# Reading a nanobody interface on an RND efflux adaptor, swap by swap

The target is the periplasmic adaptor subunit of an RND efflux transporter from Pseudomonadota, possibly just one domain of it. The binder is a 121-residue nanobody.

Target sequence: MANADRRWHSTHGVQLRRMWGIDIVSVRPVSSGYMLAFTYRVLDAKKAAPLMEKTNRPYLIDEVTGARLAVPAMENVGELRQAVAPQSDRNYYMIFGNPGKLVQPGGRVSVVIGNFRADGLTVD

Starting nanobody: QVQLQESGGGLVQPGGSLRLSCAASGRTPGIVDMSWFRQAPGKEREFVATAFWRTGSKFYADSVQGRFTVSRDNAKNTVYLQMNSLKPEDTAVYYCAILKTDESANFTEYWGQGTQVTVSS

Folding the sequences together gives this model.
């Protein structure tokens, strides 16, 4: 098990700001719980830019079951996220599918986007 | 601030088809998806299908996969649900919903009033 995964726990917001230029705002159910919205605020656009790259496919892991939830994609249109150049001091989001409402409020999840990883997020 | 109007419900025999429509009016910037839900008597409302606005991606409940097709017409702010091979278990009030977001990534859901689908001989 990689020790680096533990360093990106949601309780270490200073490290997220320093490395990735973001604050995590929330993970919350939307669409009656069949989707999860991961929201973050960009503090440093240059550091946050990799989170917006189309080649970095995001996924959300239910920490109890290990199930991977993806941003829904269809054909060659992009994934359901804001794939724009980031601007500082703005909120951004990604939507993950949650089939069968597998992940519930109070659940613990990880968000992975390329090299970015935030563990131990509690679903609102 | 967004109004949803469903149409196309009715009575149909098992194995038959229906096409539901849902038109959104009002202020529509920030639509994330338009979805269909259904509620049978004495049961909880359940998810049926979603069409994502910007990507066109589609997402279905297992119970309808392969039988129902969701589609959208962004110019008309309308989503459709083509229901084929209908079964008595599909009998329900079908609701259209949209998920919107604002510039701060706050999400709001809007719901239509529903349209009855009855599958019976």
């Amino acid at each position: 098990m990689a020790n680096a995964d533990r360093r990106w726990h949601s309780t270490h917001g200073v490290q997220l700001r320093r490395m990735w230029g973001i604050d995590i705002v929330s993970v919350r159910p939307v669409s009656s719980g069949y989707m999860l919205a991961f929201t973050y605020r960009v503090l440093d656009a240059k550091k946050a830019a990799p989170l917006m790259e189309k080649t970095n496919r995001p996924y959300l892991i239910d920490e109890v079951t290990g199930a991977r939830l993806a941003v829904p994609a269809m054909e060659n249109v992009g994934e359901l996220r804001q794939a724009v150049a980031p601007q500082s001091d703005r909120n951004y989001y990604m939507i993950f599918g949650n089939p069968g409402k597998l992940v519930q409020p109070g659940g613990r999840v990880s968000v992975v986007i390329g090299n970015f990883r935030a563990d131990g997020l509690t679903v609102d | 601030q967004v109004q949803l109007q469903e149409s196309g419900g009715g009575l149909v025999q098992p194995g038959g088809s229906l096409r539901l429509s849902c038109a959104a009016s009002g202020r529509t910037p920030g639509i994330v998806d338009m979805s269909w839900f259904r509620q049978a008597p004495g049961k909880e409302r359940e998810f049926v299908a979603t069409a994502f606005w910007r990507t066109g991606s589609k997402f279905y409940a297992d119970s309808v996969q392969g039988r129902f097709t969701v589609s959208r017409d962004n110019a008309k702010n309308t989503v459709y649900l083509q229901m084929n091979s209908l079964k008595p278990e599909d009998t329900a009030v079908y609701y259209c919903a949209i998920l919107k977001t604002d510039e701060s990534a706050n999400f709001t859901e809007y719901w239509g009033q529903g349209t009855q689908v009855t599958v019976s001989s």

The target's site combines strand residues, including V30, Y34, M35, A37, N91, Y93 and I95, with loop residues such as S31, S32, P72, A73 and L80. Numbering runs sequentially along each chain, with no antibody scheme, and swaps always refer to the binder. All structures and binding outcomes here are computed, not measured in a lab.

## Trial 1: S57F + A105L + E109Y

I'd call this trio a big loser for predicted binding. In the starting design, CDR2's S57 rests on target A73, CDR3's A105 rests on target Y93, and E109 hydrogen-bonds to the backbone of target S31 and S32. All three side chains grow, and the model can no longer place the binder reliably. Crowding is plausible, but I can't single out a swap.

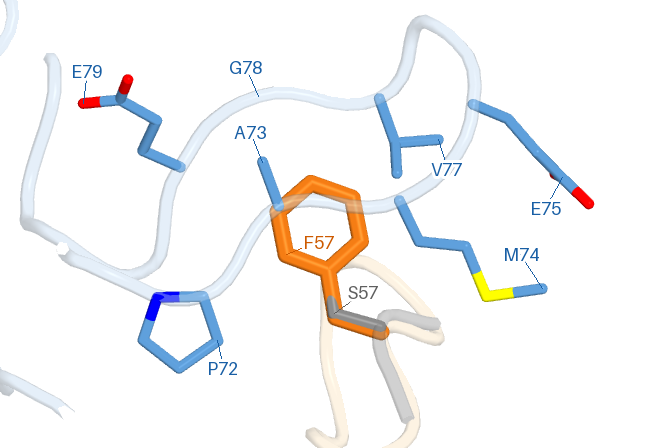
S57F laid onto the earlier pose near target P72, A73 and M74, with the old side chain gray, the new one orange and target residues blue. Dashes in these pictures mark polar contacts in a single prediction; the text goes by what most predictions agree on, which may be fewer bonds.

## Trial 2: K58V + T101V + E109F

This set seems to hurt predicted binding badly. Binder K58 lies against target M74, and T101 against target Y93. Phenylalanine at 109 cannot reproduce glutamate's side-chain hydrogen bonds, which may matter, but no trustworthy pose emerges to check.

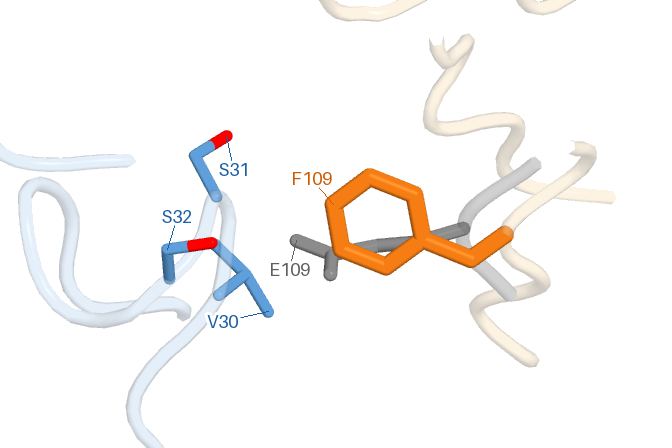
E109F with target V30, S31 and S32.

## Trial 3: S104D

Under S104D, the modelled interface becomes neither stronger nor weaker. This CDR3 position makes a backbone hydrogen bond with target N91 both before and after, which may explain why the side chain matters little. The start remains the running best.

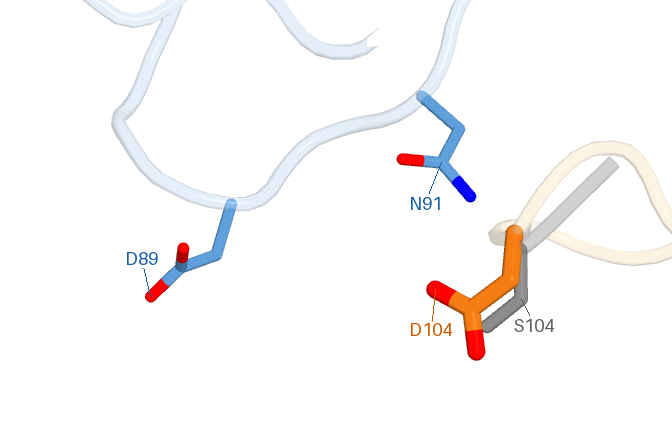
S104D beside target D89 and N91.

## Trial 4: F52L + L99M + F107Y

For predicted binding, I'd call this a heavy loser. In the running best, CDR2's F52 covers target M35, P72 and L80. In CDR3, L99 meets target V30, while F107 spans V30, A37, Y93 and I95. The swaps look conservative, yet the complex becomes uncertain. Losing one ring and adding a hydroxyl to another could each disturb this largely nonpolar packing.

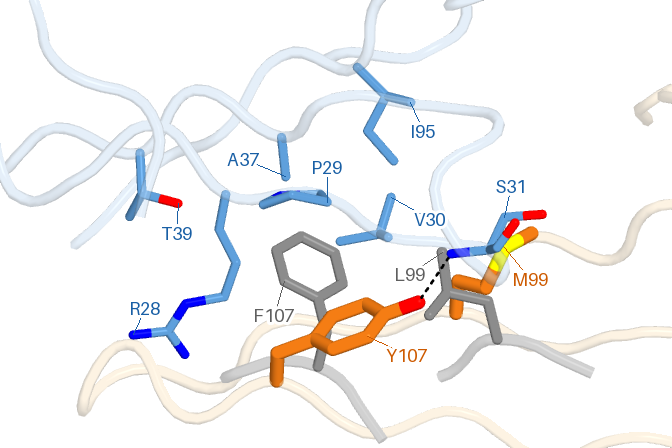
F107Y and L99M around target V30, A37 and I95.

## Trial 5: V32T

V32T appears to do serious harm to predicted binding. CDR1's V32 only grazes target L80, Y93 and I95, yet replacing one methyl with a hydroxyl leaves no dependable pose. My inference is that this spot needs to stay nonpolar, either to suit those neighbors or to support the loop.

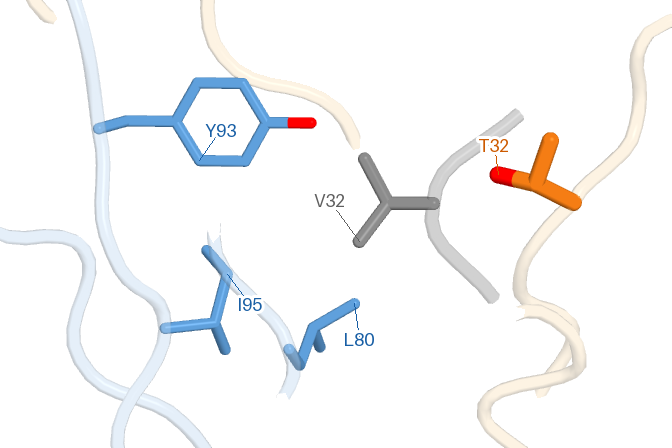
V32T overlaid on the earlier pose, with target L80, Y93 and I95.

## Trial 6: L99S + F107L + E109T

With these swaps, the interface is expected to be much weaker. All three shorten CDR3 side chains that reach the target's V30 to S32 stretch, and F107L removes the ring lying against target Y93 and I95. The model settles on no convincing arrangement, so the individual costs stay unknown.

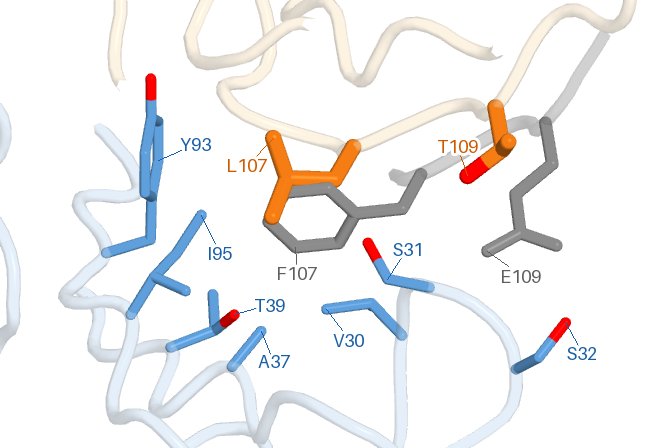
F107L and E109T near target V30, S31, S32, Y93 and I95.

## Trial 7: F52W + S57L + E109T

I'd put this down as a major predicted loser. It adds bulk in CDR2, facing target P72, A73 and L80, and shortens the hydrogen-bonding side chain at 109. Either change could explain why the binder finds no reliable seat.

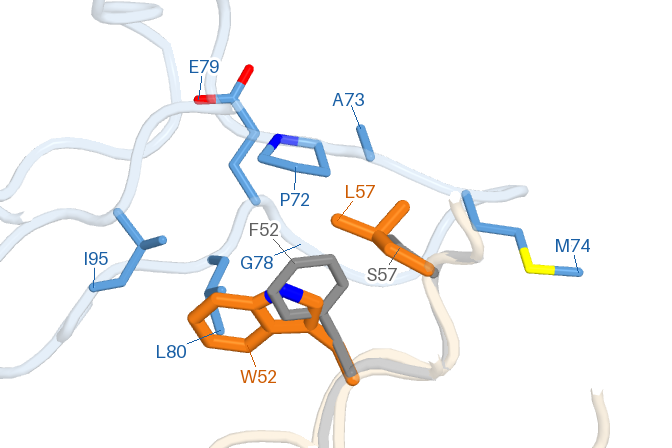
F52W and S57L superimposed on the earlier pose, near target P72, A73 and L80.

## Trial 8: F59M + T101I + A105E

These three seem to hurt binding in the model. CDR2's F59 contacts target M35 and P99, whereas M59 contacts M35 and P72. I101 keeps target Y93, but E105 leaves it to hydrogen-bond with N91.

Elsewhere, binder R45 gains a backbone hydrogen bond with target Y34, and W111 reaches target S32. Meanwhile, binder S104 loses its bond to N91, and F107 loses I95. The new contacts apparently don't repay that CDR3 rearrangement.

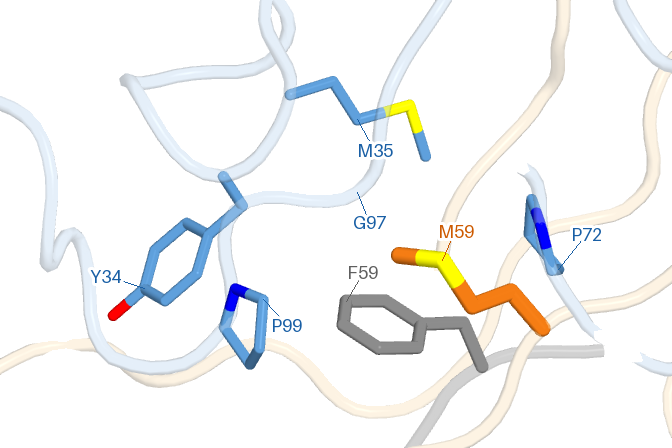
F59M among target M35, P72 and P99.

## Trial 9: K58F

Under K58F, the predicted interface becomes far weaker. Lysine's flexible chain lies along target M74, while phenylalanine yields no credible pose. Valine here was also part of a losing set, so I suspect lysine's flexibility or charge matters more than extra hydrophobicity.

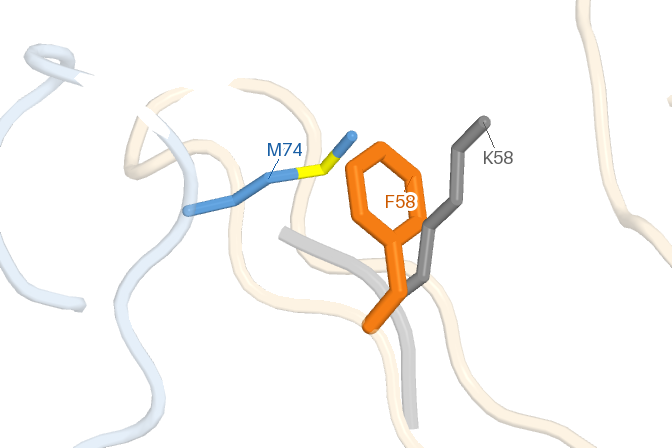
K58F placed on the earlier pose beside target M74.

## Trial 10: F52W + S104M + E109Y

I'd call this combination a large loser in the predictions. It enlarges the ring facing target M35, P72 and L80, puts methionine near N91, and removes the carboxylate by S31 and S32. The placement is too uncertain to read. Every set that replaces binder E109 has fared badly, though always with other swaps involved.

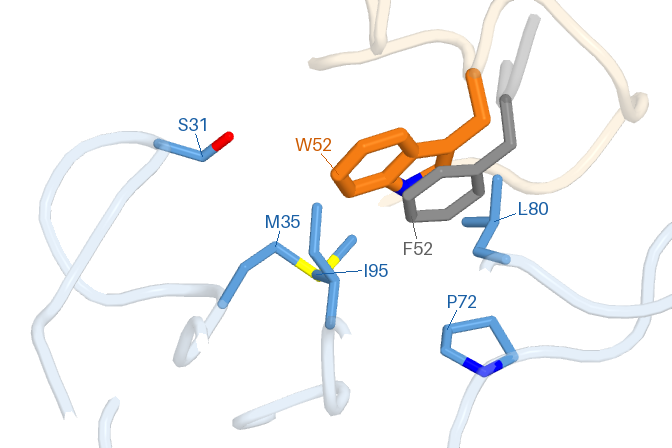
F52W with target M35, P72 and L80.

## Trial 11: A105I

A105I looks very damaging to computed binding. Alanine fits against target Y93, but with isoleucine the model cannot dock the binder with any assurance. Leucine and glutamate also appeared here in losing sets, so I infer that room is limited.

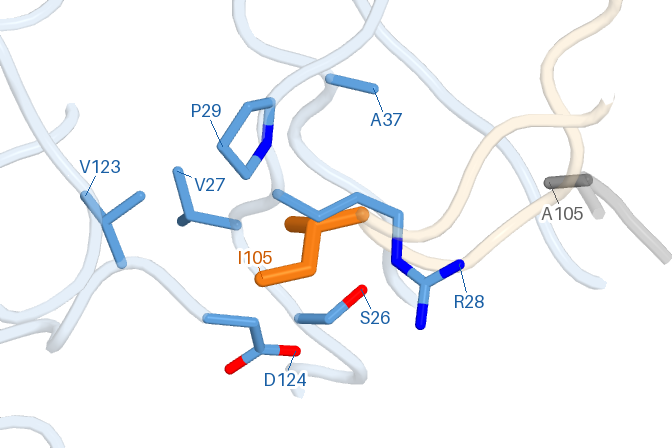
A105I laid onto the earlier pose, with target V27, R28, P29 and A37.

## Trial 12: G56N + S57A + T101V

With this trio, the modelled interface becomes stronger. In CDR2, G56 brushes target M74, while N56 has no consistent partner. Position 57 trades packing on target A73 for a light touch on L80. V101 keeps target Y93, although binder A105 loses it.

Valine is a nonpolar match for threonine's shape and may suit that ring, but the swap isn't isolated and the contacts don't explain the gain. All three carry into the new running best.

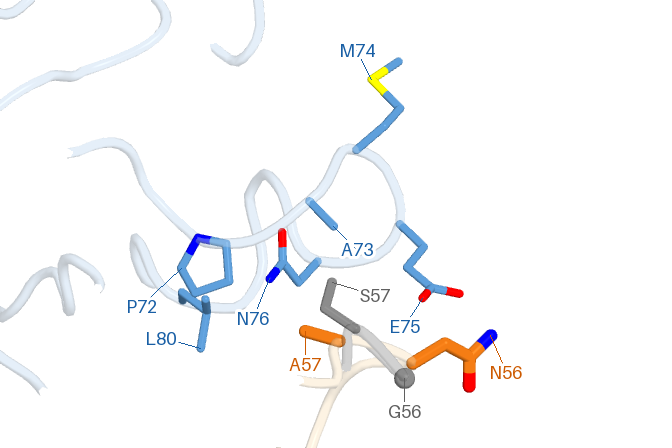
S57A and G56N near target P72, A73, M74 and L80.

## Trial 13: D33S + R54K + L99F

I'd call this set a big predicted loser. CDR1's position 33 adds a faint contact with target M35 to the one with S31. In CDR2, R54 only skims target E79, whereas K54 forms a salt bridge with it and a backbone hydrogen bond with N76. F99 extends from target V30 to S31 and M35.

The visible cost is binder F52 losing a contact with target I95. Perhaps the larger ring at 99 displaces its neighbors. More contacts evidently don't guarantee a better prediction.

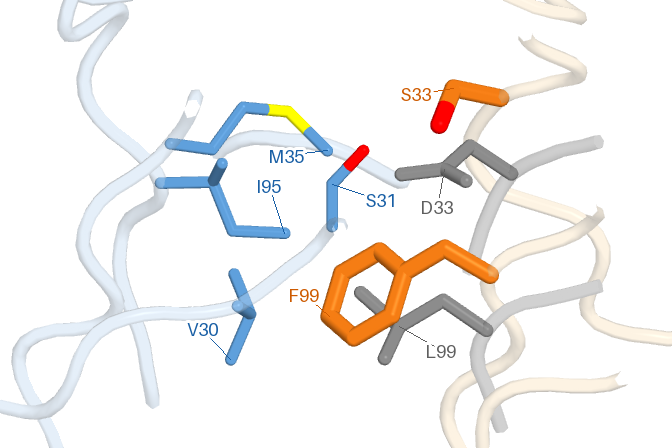
L99F and D33S by target V30, S31, M35 and I95.

## Trial 14: N56Q + A57S + F59L

This CDR2 set seems to hurt predicted binding. Q56, like N56, has no lasting partner. Position 57 moves from skimming target L80 to skimming P72 through E75. F59 sits against target M35, G97 and P99, but L59 keeps only a slight touch on M35. Lost packing or the restored hydroxyl at 57 could be responsible.

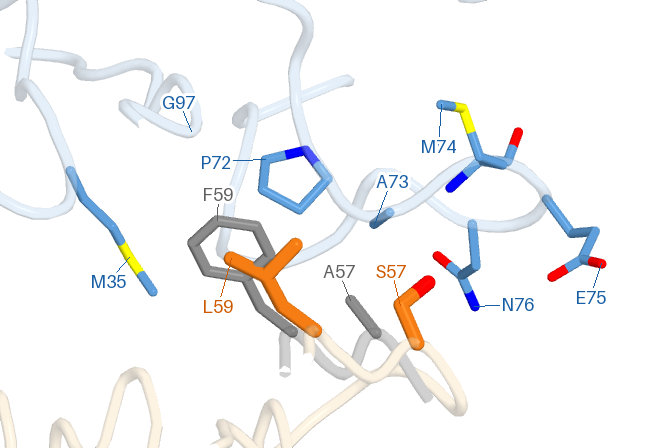
A57S and F59L near target M35, P72, A73 and G97.

## Trial 15: D33S

Under D33S alone, the interface is predicted to become stronger. Aspartate lightly touches target S31, and serine also reaches M35. The contacts change little, so I suspect the benefit comes from removing a charge beside a nonpolar patch. This also points to R54K, L99F or the combination as the trouble in trial 13. D33S joins the running best.

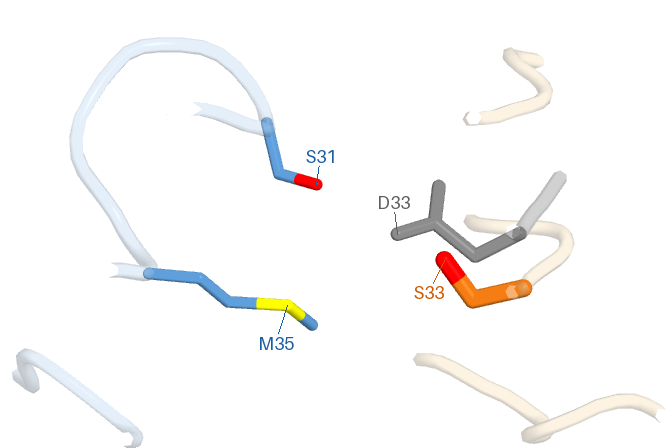
D33S next to target S31 and M35.

## Trial 16: N56Q

I'd call N56Q neutral for predicted binding. Neither amide holds a contact with the target, so an extra methylene presumably has little to affect. That makes the swaps at 57 and 59 the likelier causes in trial 14. The running best keeps N56.

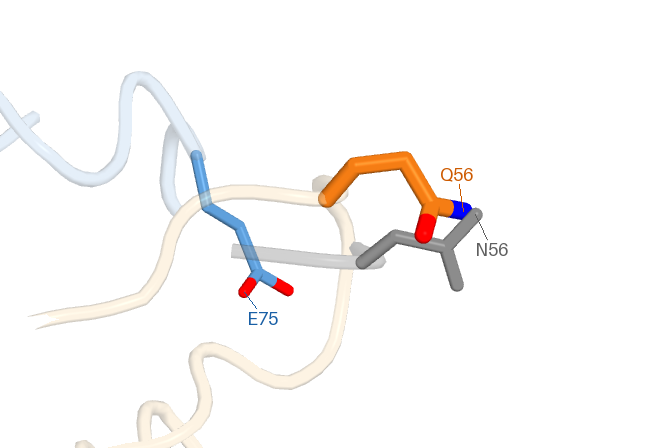
N56Q with target E75.

## Trial 17: F52Y + F59E + S104D

This trio seems to help binding in the model. Y52 retains phenylalanine's contacts with target M35, P72 and L80, and D104 keeps the backbone bond with N91. Position 59 gives up target P99 and only grazes P72, while binder T50 loses M35.

The contacts don't account for the improvement. S104D was neutral on an earlier background, which hints at the CDR2 swaps without separating them. It also appears that 59 need not be aromatic. All three enter the running best.

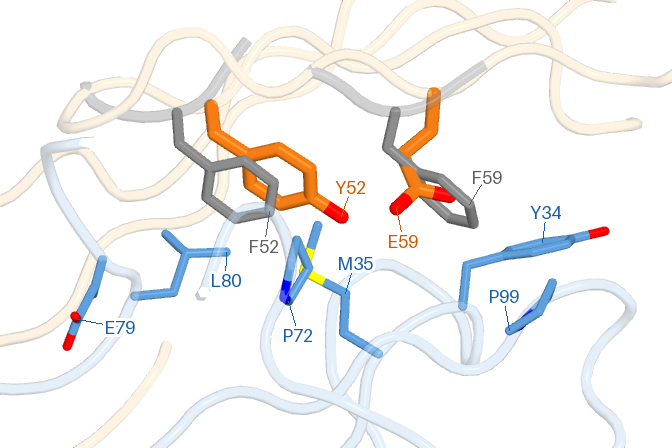
F52Y and F59E around target M35, P72, L80 and P99.

## Trial 18: L99S

Under L99S, the computed interface becomes much weaker. Leucine presses on target V30, while serine loses it and merely brushes S31 and M35. Binder V32 and S33 now pack against target L80 and M35 respectively, apparently without compensating. I infer that V30 needs a nonpolar partner of about leucine's size. L99 stays.

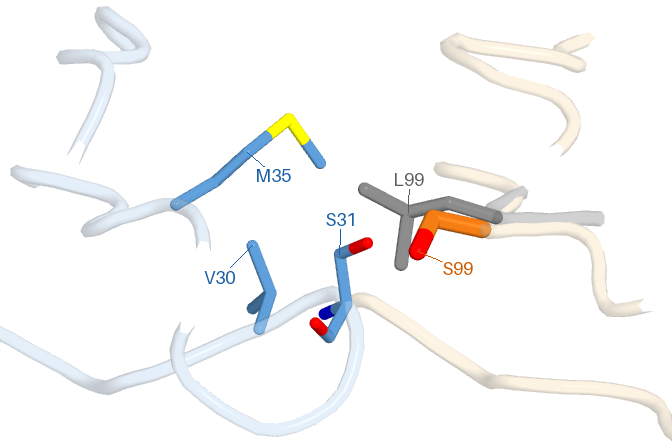
L99S with target V30, S31 and M35.

## What this target wants

The overall best comes from trial 17 and carries D33S + F52Y + G56N + S57A + F59E + T101V + S104D. Its predicted binding is far better than the start's, though the modelled interface is only moderately confident.

Final nanobody: QVQLQESGGGLVQPGGSLRLSCAASGRTPGIVSMSWFRQAPGKEREFVATAYWRTNAKEYADSVQGRFTVSRDNAKNTVYLQMNSLKPEDTAVYYCAILKVDEDANFTEYWGQGTQVTVSS

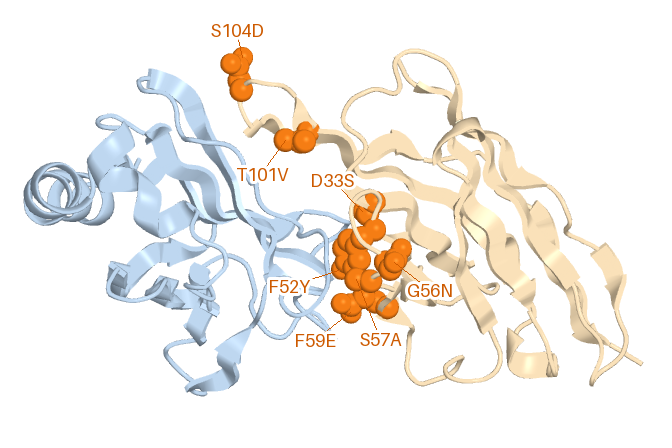
The whole final complex, with the target pale blue, the binder pale orange and side chains that differ from the start as orange spheres.

The predictions favor a nonpolar CDR3 core: L99 on target V30, F107 across V30, A37, Y93 and I95, and compact V101 and A105 against Y93. Around it, binder E109 hydrogen-bonds to target S32, and position 104, as serine or aspartate, keeps a backbone bond with N91. Framework F37 and F47 cover target Y34 but were never varied.

In CDR2, the predictions favor phenylalanine or tyrosine at 52 over target M35, P72 and L80, a small residue at 57 by P72 and A73, and lysine at 58. Position 56 accepts either amide. In CDR1, they favor valine at 32 and serine over aspartate at 33.

The clearest swaps to avoid are V32T, K58F, L99S and A105I, each predicted to be very costly alone. Replacing E109 or F107, or putting tryptophan at 52, also looks risky, though that evidence comes only from combined swaps.